The target is an ASCH domain-containing protein, and the sequence used here may be just one domain of it. Its site spans strands, loops and short stretches of helix, and the binder is an 89-residue helical minibinder.

Target sequence: MDVWAEVEKLQGKTLKTLAQNKPFDVVLVGTQRVIVRPHVRGVERPIRREAIEDAFGELAMRGELTRSEIQERYSNFNPAYVAAILAALPGVTYSLNPIRLRHQAAR

Starting binder: SKEEFLERALTYYLEKLPQANEADMREMISFNFDEFVKKTSPTGKVPYTDETYEAFKKYFDEVVKEAEEDSDETPEDEEELERLRRRRQ

The predicted pose of the binder on its target:
């Protein structure tokens, strides 16, 4: 899977956070970052490309990844949006309590 | 210079938030400084003075506070985070 190509398909869409279902826009997917805009305050936030790609890499390797692991290892300020973006990718599902992503291995 | 200004802010915030990763903090500071300039300067430029630095810190403190409030966490997620930090060793 070309992770960034799939992330690019999300540009212009509105996603929701996984537990509290709060909407945010995927404003721009650039070469080095994603810009998101949560609806509650409308303030844009940057998410590094590396944060998303490296989180997906661990998810694919282990088959699972929690929001707390994303926060600790990849995105200290935007773990909720990283989790929602990853959950929108092909083959990724999630469960709650705690928020946990799972990846269905394709190969 | 802009570089010195941002490094000063980075040093301050990494000490204030020791759990934060340097690359993540640098991205947040750099992006939000550009937004701060857009919102406060009609010319798109600001002087790199102590006054600007203190004003930016107030702006960025709100950004950090909002990130904490928007965590999408439940008690179970907080427990998981604590377990991860203990296992980090």
């Amino acid at each position: 899977m070309d992770v960034w190509a799939e992330v690019e398909k999300l540009q212009g869409k509105t996603l929701k956070t996984l537990a509290q279902n709060k909407p945010f826009d995927v404003v721009l997917v650039g070469t080095q970052r994603v810009i998101v805009r949560p609806h509650v305050r409308g303030v844009e936030r940057p998410i590094r490309r590396e944060a998303i790609e490296d989180a997906f890499g661990e998810l694919a390797m282990r088959g699972e990844l929690t929001r707390s692991e994303i926060q600790e290892r990849y995105s200290n300020f935007n773990p909720a949006y990283v989790a929602a973006i990853l959950a929108a990718l092909p083959g990724v599902t999630y469960s709650l309590n705690p928020i946990r992503l799972r990846h269905q291995a394709a190969r | 210079s802009k570089e010195e200004f941002l490094e000063r802010a980075l040093t301050y915030y990494l000490e204030k938030l020791p759990q934060a990763n340097e690359a993540d903090m640098r991205e947040m500071i750099s992006f939000n400084f550009d937004e701060f300039v857009k919102k406060t300067s009609p010319t798109g430029k600001v002087p790199y003075t102590d006054e600007t630095y203190e004003a930016f810190k107030k702006y960025f403190d709100e950004v950090v506070k909002e990130a904490e409030e928007d965590s999408d966490e439940t008690p179970e997620d907080e427990e998981e985070l604590e377990r991860l930090r203990r296992r980090r060793q």

Every structure and outcome here is an in silico prediction, computed rather than measured. Each variant adds mutations to the running best, initially the starting binder, and is compared with it.

What's the verdict on A67S? Binder Ala67, in helix 3, rests against target Phe77.

Prediction: Neutral, with binding about unchanged. Serine keeps that contact and adds a hydrogen bond to target Arg45, perhaps only repaying the cost of taking its hydroxyl out of water. Alanine stays.

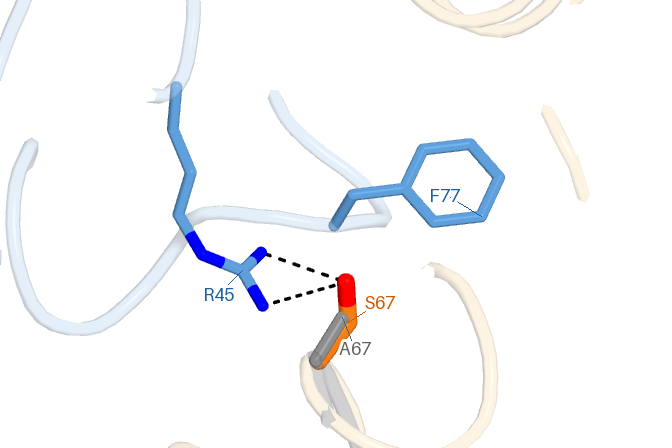
A67S beside target Arg45 and Phe77, with the old side chain gray, the new one orange and target residues blue. Each close-up shows one of several predicted models, with close polar atoms joined by dashes; the text follows the consensus of the predictions, so the two can differ.

Does A20F/E73G do anything to binding at all? Both positions lie in loops: Ala20 grazes target Asn76, and the backbone of Glu73 hydrogen-bonds to target Gln20.

Prediction: Not really, so neither is kept. Phe20 packs against target Asn76 and Phe77, while Gly73 loses the hydrogen bond. A gain and a loss may cancel, or both may be unimportant.

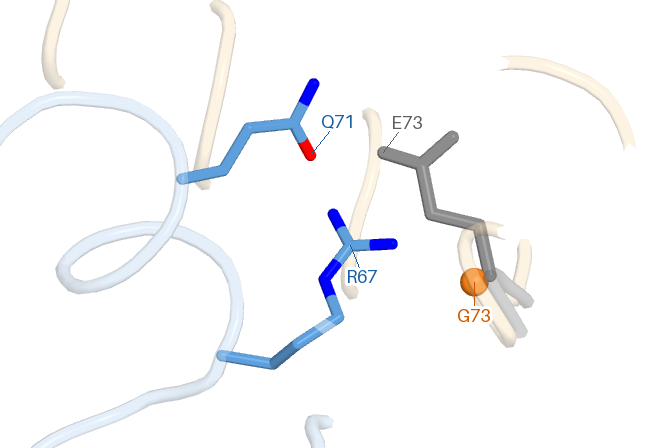
E73G with target Arg67 and Gln71.

Could A23K weaken the interaction with the target? Ala23, in helix 2, lies against target Arg48.

Prediction: Unlikely; it should stay similar. Lysine keeps the contact and forms a salt bridge with target Glu50, but exposed ion pairs often add little because water competes for both charges. The running best stands.

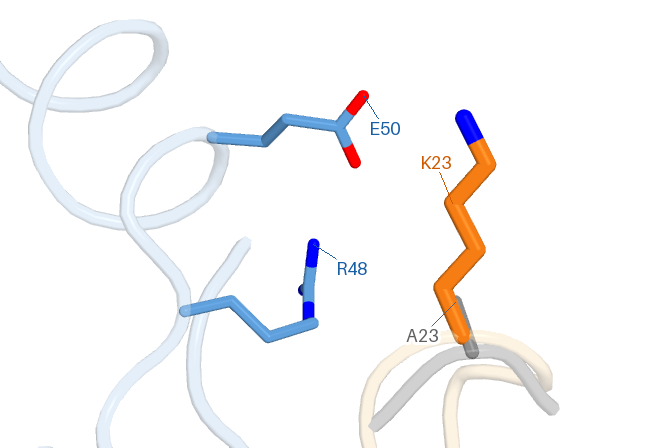
A23K with target Arg48 and Glu50.

What's the verdict on F31I/E73S? Phe31, in helix 2, covers target Ile35, Glu44 and Pro46, while Glu73 has its backbone bond to target Gln20.

Prediction: Unfavourable, with weaker binding, so both are dropped. Ile31 reaches only Pro46, Ser73 loses the bond, and binder Glu27 loses packing on target Arg33 and Pro46. Isoleucine is probably too short to replace the broad ring, though serine may share the blame.

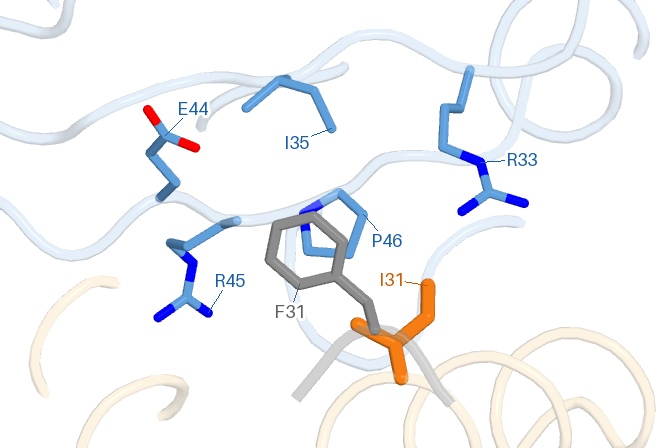
F31I with target Ile35, Glu44 and Pro46.

Does M28I/D70E/L81K do anything to binding at all? Met28 in helix 2 touches target Pro46 and Phe77, Asp70 in helix 3 pairs with target Arg41 and Arg45, and Leu81 in helix 4 lies on target Ser68 and Glu72.

Prediction: Yes, it weakens it greatly, and none is kept. Ile28 loses Pro46, and Glu70 gives up Arg41 while gaining a hydrogen bond to target Tyr81. Lys81 trades its packing for a place near the like-charged target Arg67. Any of these could be costly.

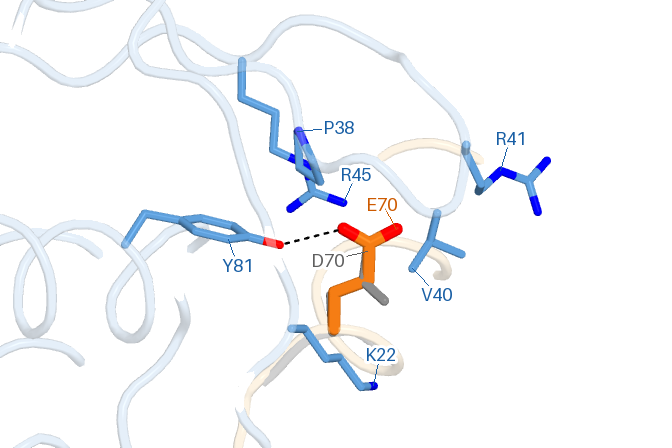
D70E with target Arg41, Arg45 and Tyr81.

Could A23S weaken the interaction with the target? This again replaces the alanine beside target Arg48.

Prediction: Unlikely; it should stay similar. Serine touches Arg48 too. With lysine also neutral, the position seems tolerant, and alanine remains.

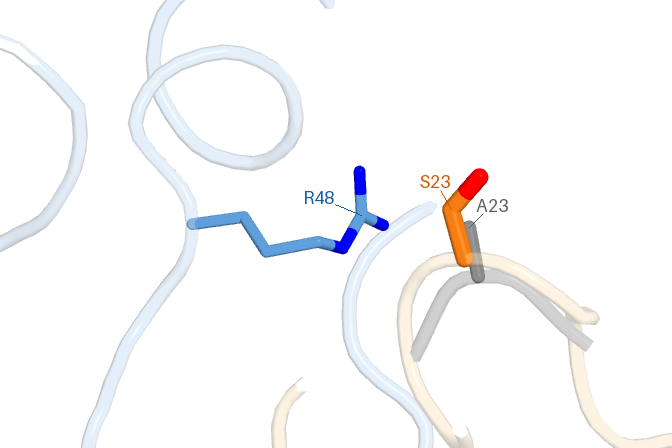
A23S with target Arg48.

What's the verdict on M28Q/N32F/E66Q? Met28 touches target Pro46 and Phe77, while Asn32, a helical turn away, has no steady partner. Glu66, in helix 3, forms a salt bridge with target Arg41 and backbone hydrogen bonds to target Arg41 and Arg45.

Prediction: Favourable: binding improves, and this becomes the running best. Gln28 keeps the packing and hydrogen-bonds to target Asn78 and the Pro46 backbone, while Phe32 settles on target Arg45 and Pro46. These additions plausibly outweigh the salt bridge and Arg45 bond lost at position 66, but no single mutation can be credited.

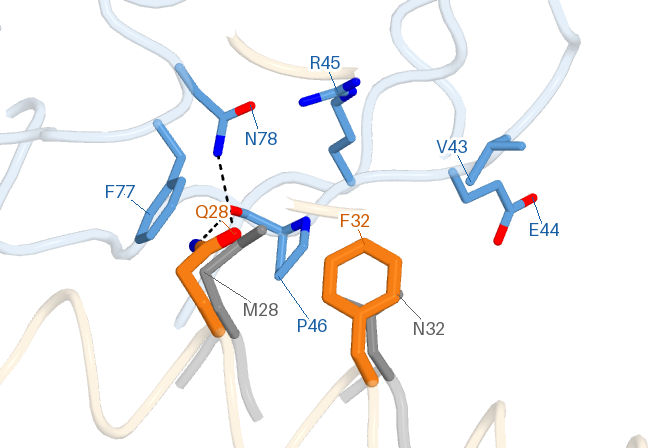
M28Q/N32F with target Arg45, Pro46, Phe77 and Asn78.

Does D24G/E73D/D77G do anything to binding at all? Asp24, in helix 2, pairs with target Arg48 and hydrogen-bonds to the target backbone at Asn76. Glu73 now pairs with target Arg67 besides bonding to Gln20. Asp77, in helix 4, packs on target Pro98 and Ile99 and hydrogen-bonds to target Ser68 and Ile99.

Prediction: Yes, it weakens it sharply, and all are discarded. The glycines lose almost all those contacts and the binder shifts, with Asp73 moving onto target residues 17 to 20, where binder Asp72 normally docks. Removing anchoring carboxylates is a likely cause, and glycine also tends to destabilize helices.

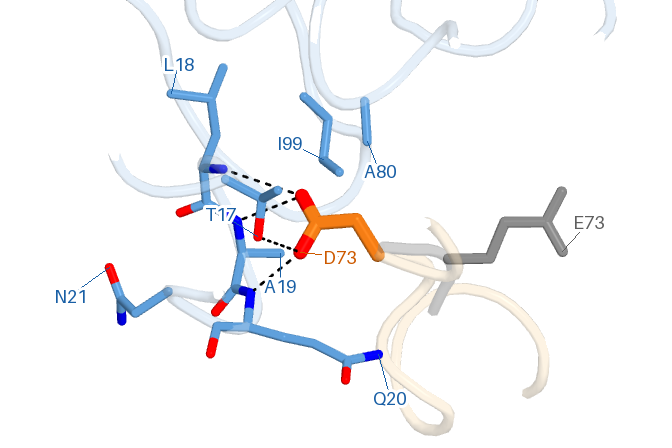
E73D with target Thr17, Leu18, Ala19 and Gln20.

Could F31R/S71T/D72Q weaken the interaction with the target? Phe31 covers target Ile35, Glu44 and Pro46. In the loop after helix 3, Ser71 brushes target Arg67, and Asp72 hydrogen-bonds to target Thr17 and the backbone from Leu18 to Gln20.

Prediction: Yes, it likely weakens it severely, and the running best stands. The model finds no reliable placement for the binder, so new contacts cannot be read. Arginine may be unwelcome on an arginine-rich surface, and glutamine lacks the compact negative charge that suits backbone NH groups.

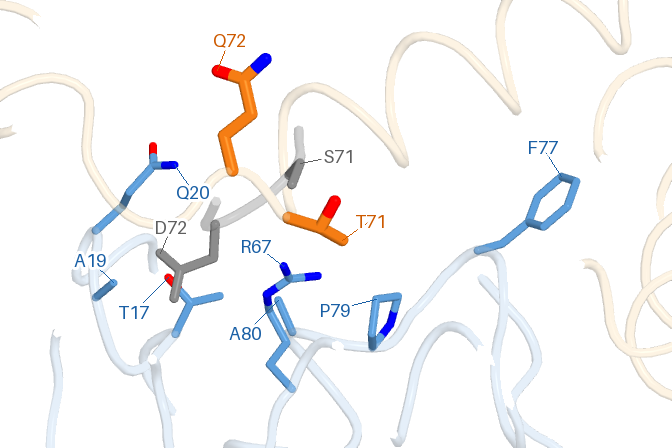
S71T/D72Q with target Thr17, Ala19, Gln20 and Arg67.

What's the verdict on Q19F/A20Y? These loop residues only skim the target, Gln19 at Glu72 and Ala20 at Asn76.

Prediction: Favourable: binding improves, and both are carried forward. Tyr20 packs on target Asn76 and Phe77, and binder Asp24 gains a bond to the Phe77 backbone, though binder Gln28 loses target Asn78. Phe19 stays peripheral, which points to the tyrosine. Yet Phe20 made similar contacts in a neutral variant alongside E73G, so a ring here is no guarantee.

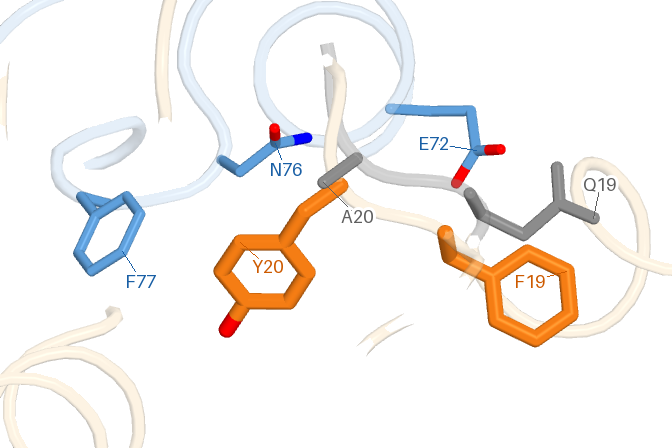
Q19F/A20Y with target Glu72, Asn76 and Phe77.

Does N21Y do anything to binding at all? Asn21, in the same loop, hydrogen-bonds through its backbone to target Asn76.

Prediction: Not really, it's neutral. Tyrosine keeps that bond and adds packing and hydrogen bonds with target Arg48, Arg73 and Tyr74, while binder Ala23 loses Arg48. The contacts don't explain why so much new surface brings no gain. Asparagine stays.

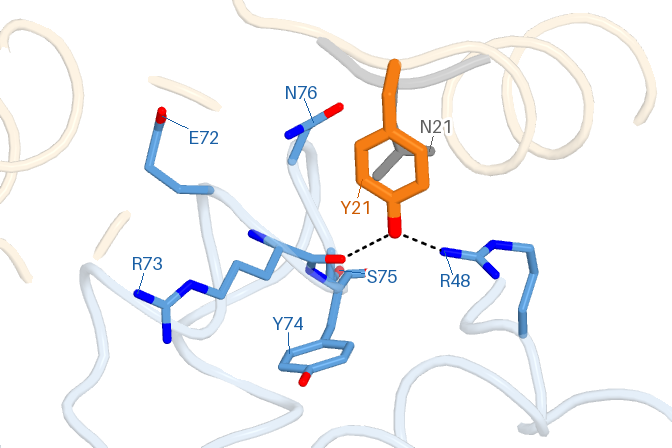
N21Y with target Arg48, Arg73, Tyr74 and Asn76.

Could D24Y/Q28W/Q66E weaken the interaction with the target? Asp24 binds target Arg48 and the backbone of Asn76 and Phe77. Gln28 packs on target Pro46 and Phe77 and bonds to the Pro46 backbone, while Gln66 leans on target Arg41.

Prediction: Yes, it likely weakens it by a wide margin, so none is kept. Tyr24 and Trp28 still pack, and Tyr24 finds the backbone of target Arg73, but the original salt bridge and hydrogen bonds disappear. Glu66 regains its pairing with Arg41, apparently too little to offset bulky rings replacing well-fitted polar groups.

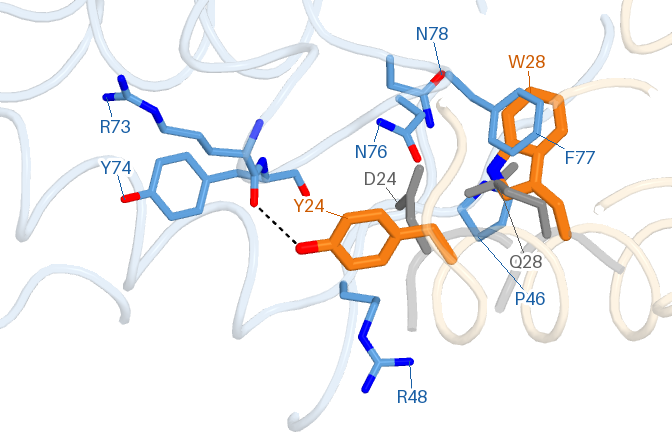
D24Y/Q28W with target Pro46, Arg48, Arg73 and Phe77.

What's the verdict on E73M? In the running best, Glu73 makes only glancing contact with target Gln20 and Arg67.

Prediction: Favourable: binding improves, giving a new running best. Met73 packs against Arg67, and binder Asp77 now does too. Methionine's long, nonpolar chain probably suits the hydrocarbon stem of arginine, which the shorter glycine, serine and aspartate did not pack against.

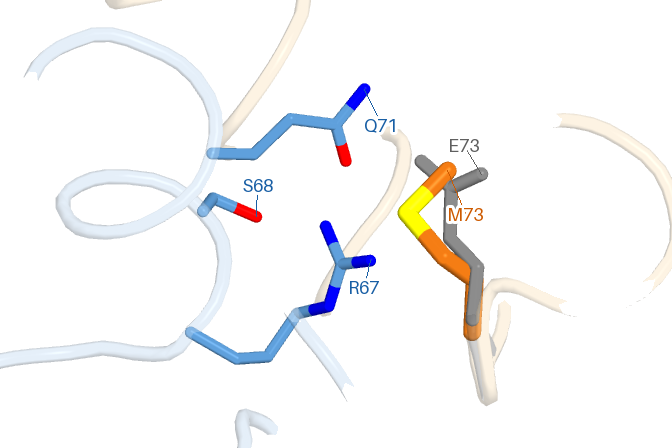
E73M with target Arg67, Ser68 and Gln71.

Does D70N/E80A do anything to binding at all? Asp70 pairs with target Arg41. Glu80, in helix 4, touches target Ser68 and sits near the like-charged target Glu69.

Prediction: Yes, it weakens it, and both are dropped. Asn70 loses the salt bridge, binder Glu69 loses its own to Arg41, and Ala80 hardly reaches Ser68. Those losses seem to outweigh any relief from repulsion.

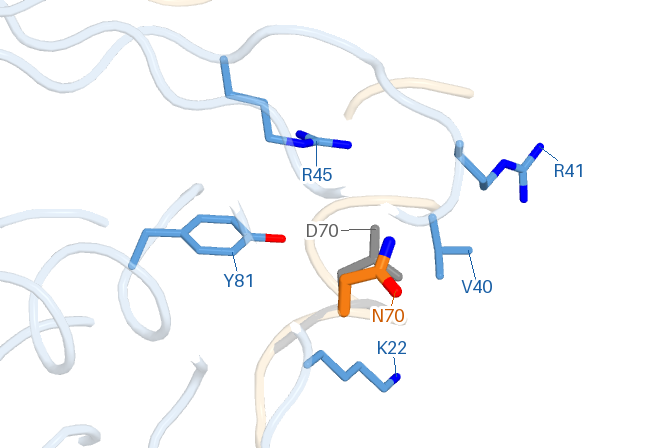
D70N with target Arg41, Arg45 and Tyr81.

Could D24A weaken the interaction with the target? Asp24 pairs with target Arg48, lies on Ser75, and bonds to the backbone of Asn76 and Phe77.

Prediction: Yes, it likely weakens it, so aspartate stays. Alanine only brushes that target loop, and binder Glu27 loses its salt bridge with target Arg33. This lone mutation isolates position 24, and since alanine suits helices, the missing carboxylate is the probable cause.

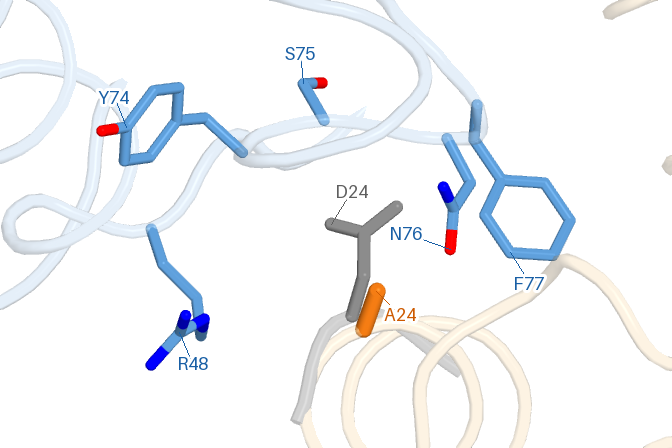
D24A with target Arg48, Ser75, Asn76 and Phe77.

What's the verdict on Y20T/M25Y/Q28L? Tyr20, Met25 in helix 2, and Gln28 all touch target Phe77. Tyr20 also covers target Asn76, and Gln28 bonds to the backbone of target Pro46.

Prediction: Unfavourable, with much weaker binding, and none is kept. Thr20 falls short, and Leu28 packs but cannot make the hydrogen bond. Tyr25 still meets Phe77, but binder Phe60 and Ala67 lose it as Leu17 and Phe19 move in. The cluster around Phe77 seems sensitive to shape as well as hydrophobicity.

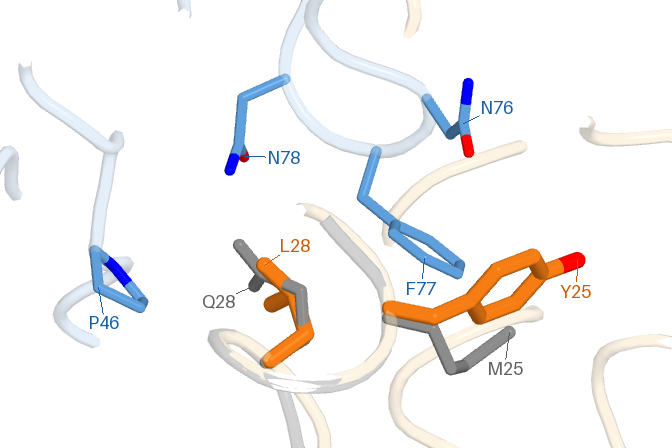
M25Y/Q28L with target Pro46, Asn76 and Phe77.

Does E69D/D77Y do anything to binding at all? Binder Glu69, in helix 3, pairs with target Arg41. Asp77 fits against target Arg67, Pro98 and Ile99, hydrogen-bonding to Ser68 and the Ile99 backbone.

Prediction: Yes, it weakens it greatly, and both are discarded. Asp69 loses the salt bridge, Tyr77 only grazes Ser68 and Pro98, and other helix 4 contacts slip. Aspartate may be too short at 69, and tyrosine too bulky at 77.

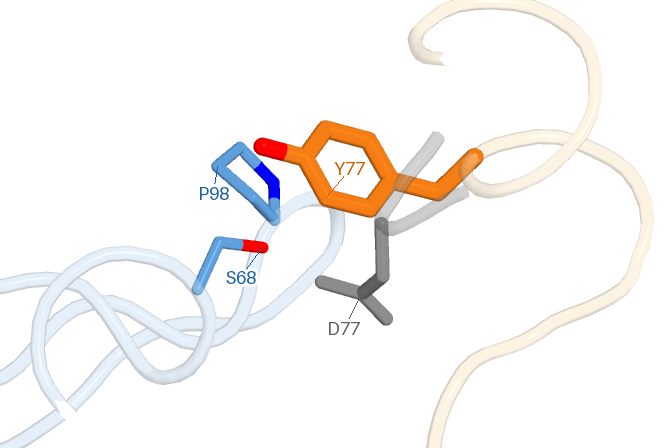
D77Y with target Ser68 and Pro98, the old binder laid onto the new pose.

The best design overall carries Q19F/A20Y/M28Q/N32F/E66Q/E73M. It is predicted to bind far better than the start, with a confidently modelled interface.

Final binder: SKEEFLERALTYYLEKLPFYNEADMREQISFFFDEFVKKTSPTGKVPYTDETYEAFKKYFDEVVKQAEEDSDMTPEDEEELERLRRRRQ

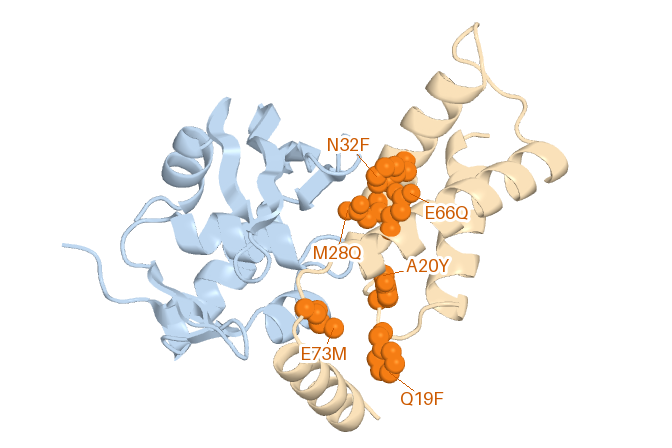
The final complex, with the target pale blue, the binder pale orange and side chains that differ from the start as orange spheres.

The predictions favour a binder that combines snug packing with precisely placed polar groups. Binder Tyr20, Met25, Phe60, Val64 and Ala67 surround target Phe77, Phe31 and Phe32 cover target Pro46, and Gln28 spans both while bonding to the target backbone. A long nonpolar side chain at 73 suits target Arg67.

Among the acidic binder residues, Asp24 has the most direct support, engaging target Arg48 and the Asn76 loop. On evidence from combined mutations, the predictions also favour keeping Glu69 and Asp70 at target Arg41, Asp72 at the loop after target Thr17, and Asp77 at target Ile99. Positions 21, 23 and 67 tolerate the changes tried, without gain.

The changes to avoid appear to be stripping those carboxylates or swapping them for rings, losing the aromatic at 31 or the amide at 28, and placing positive charge at 81, near target Arg67.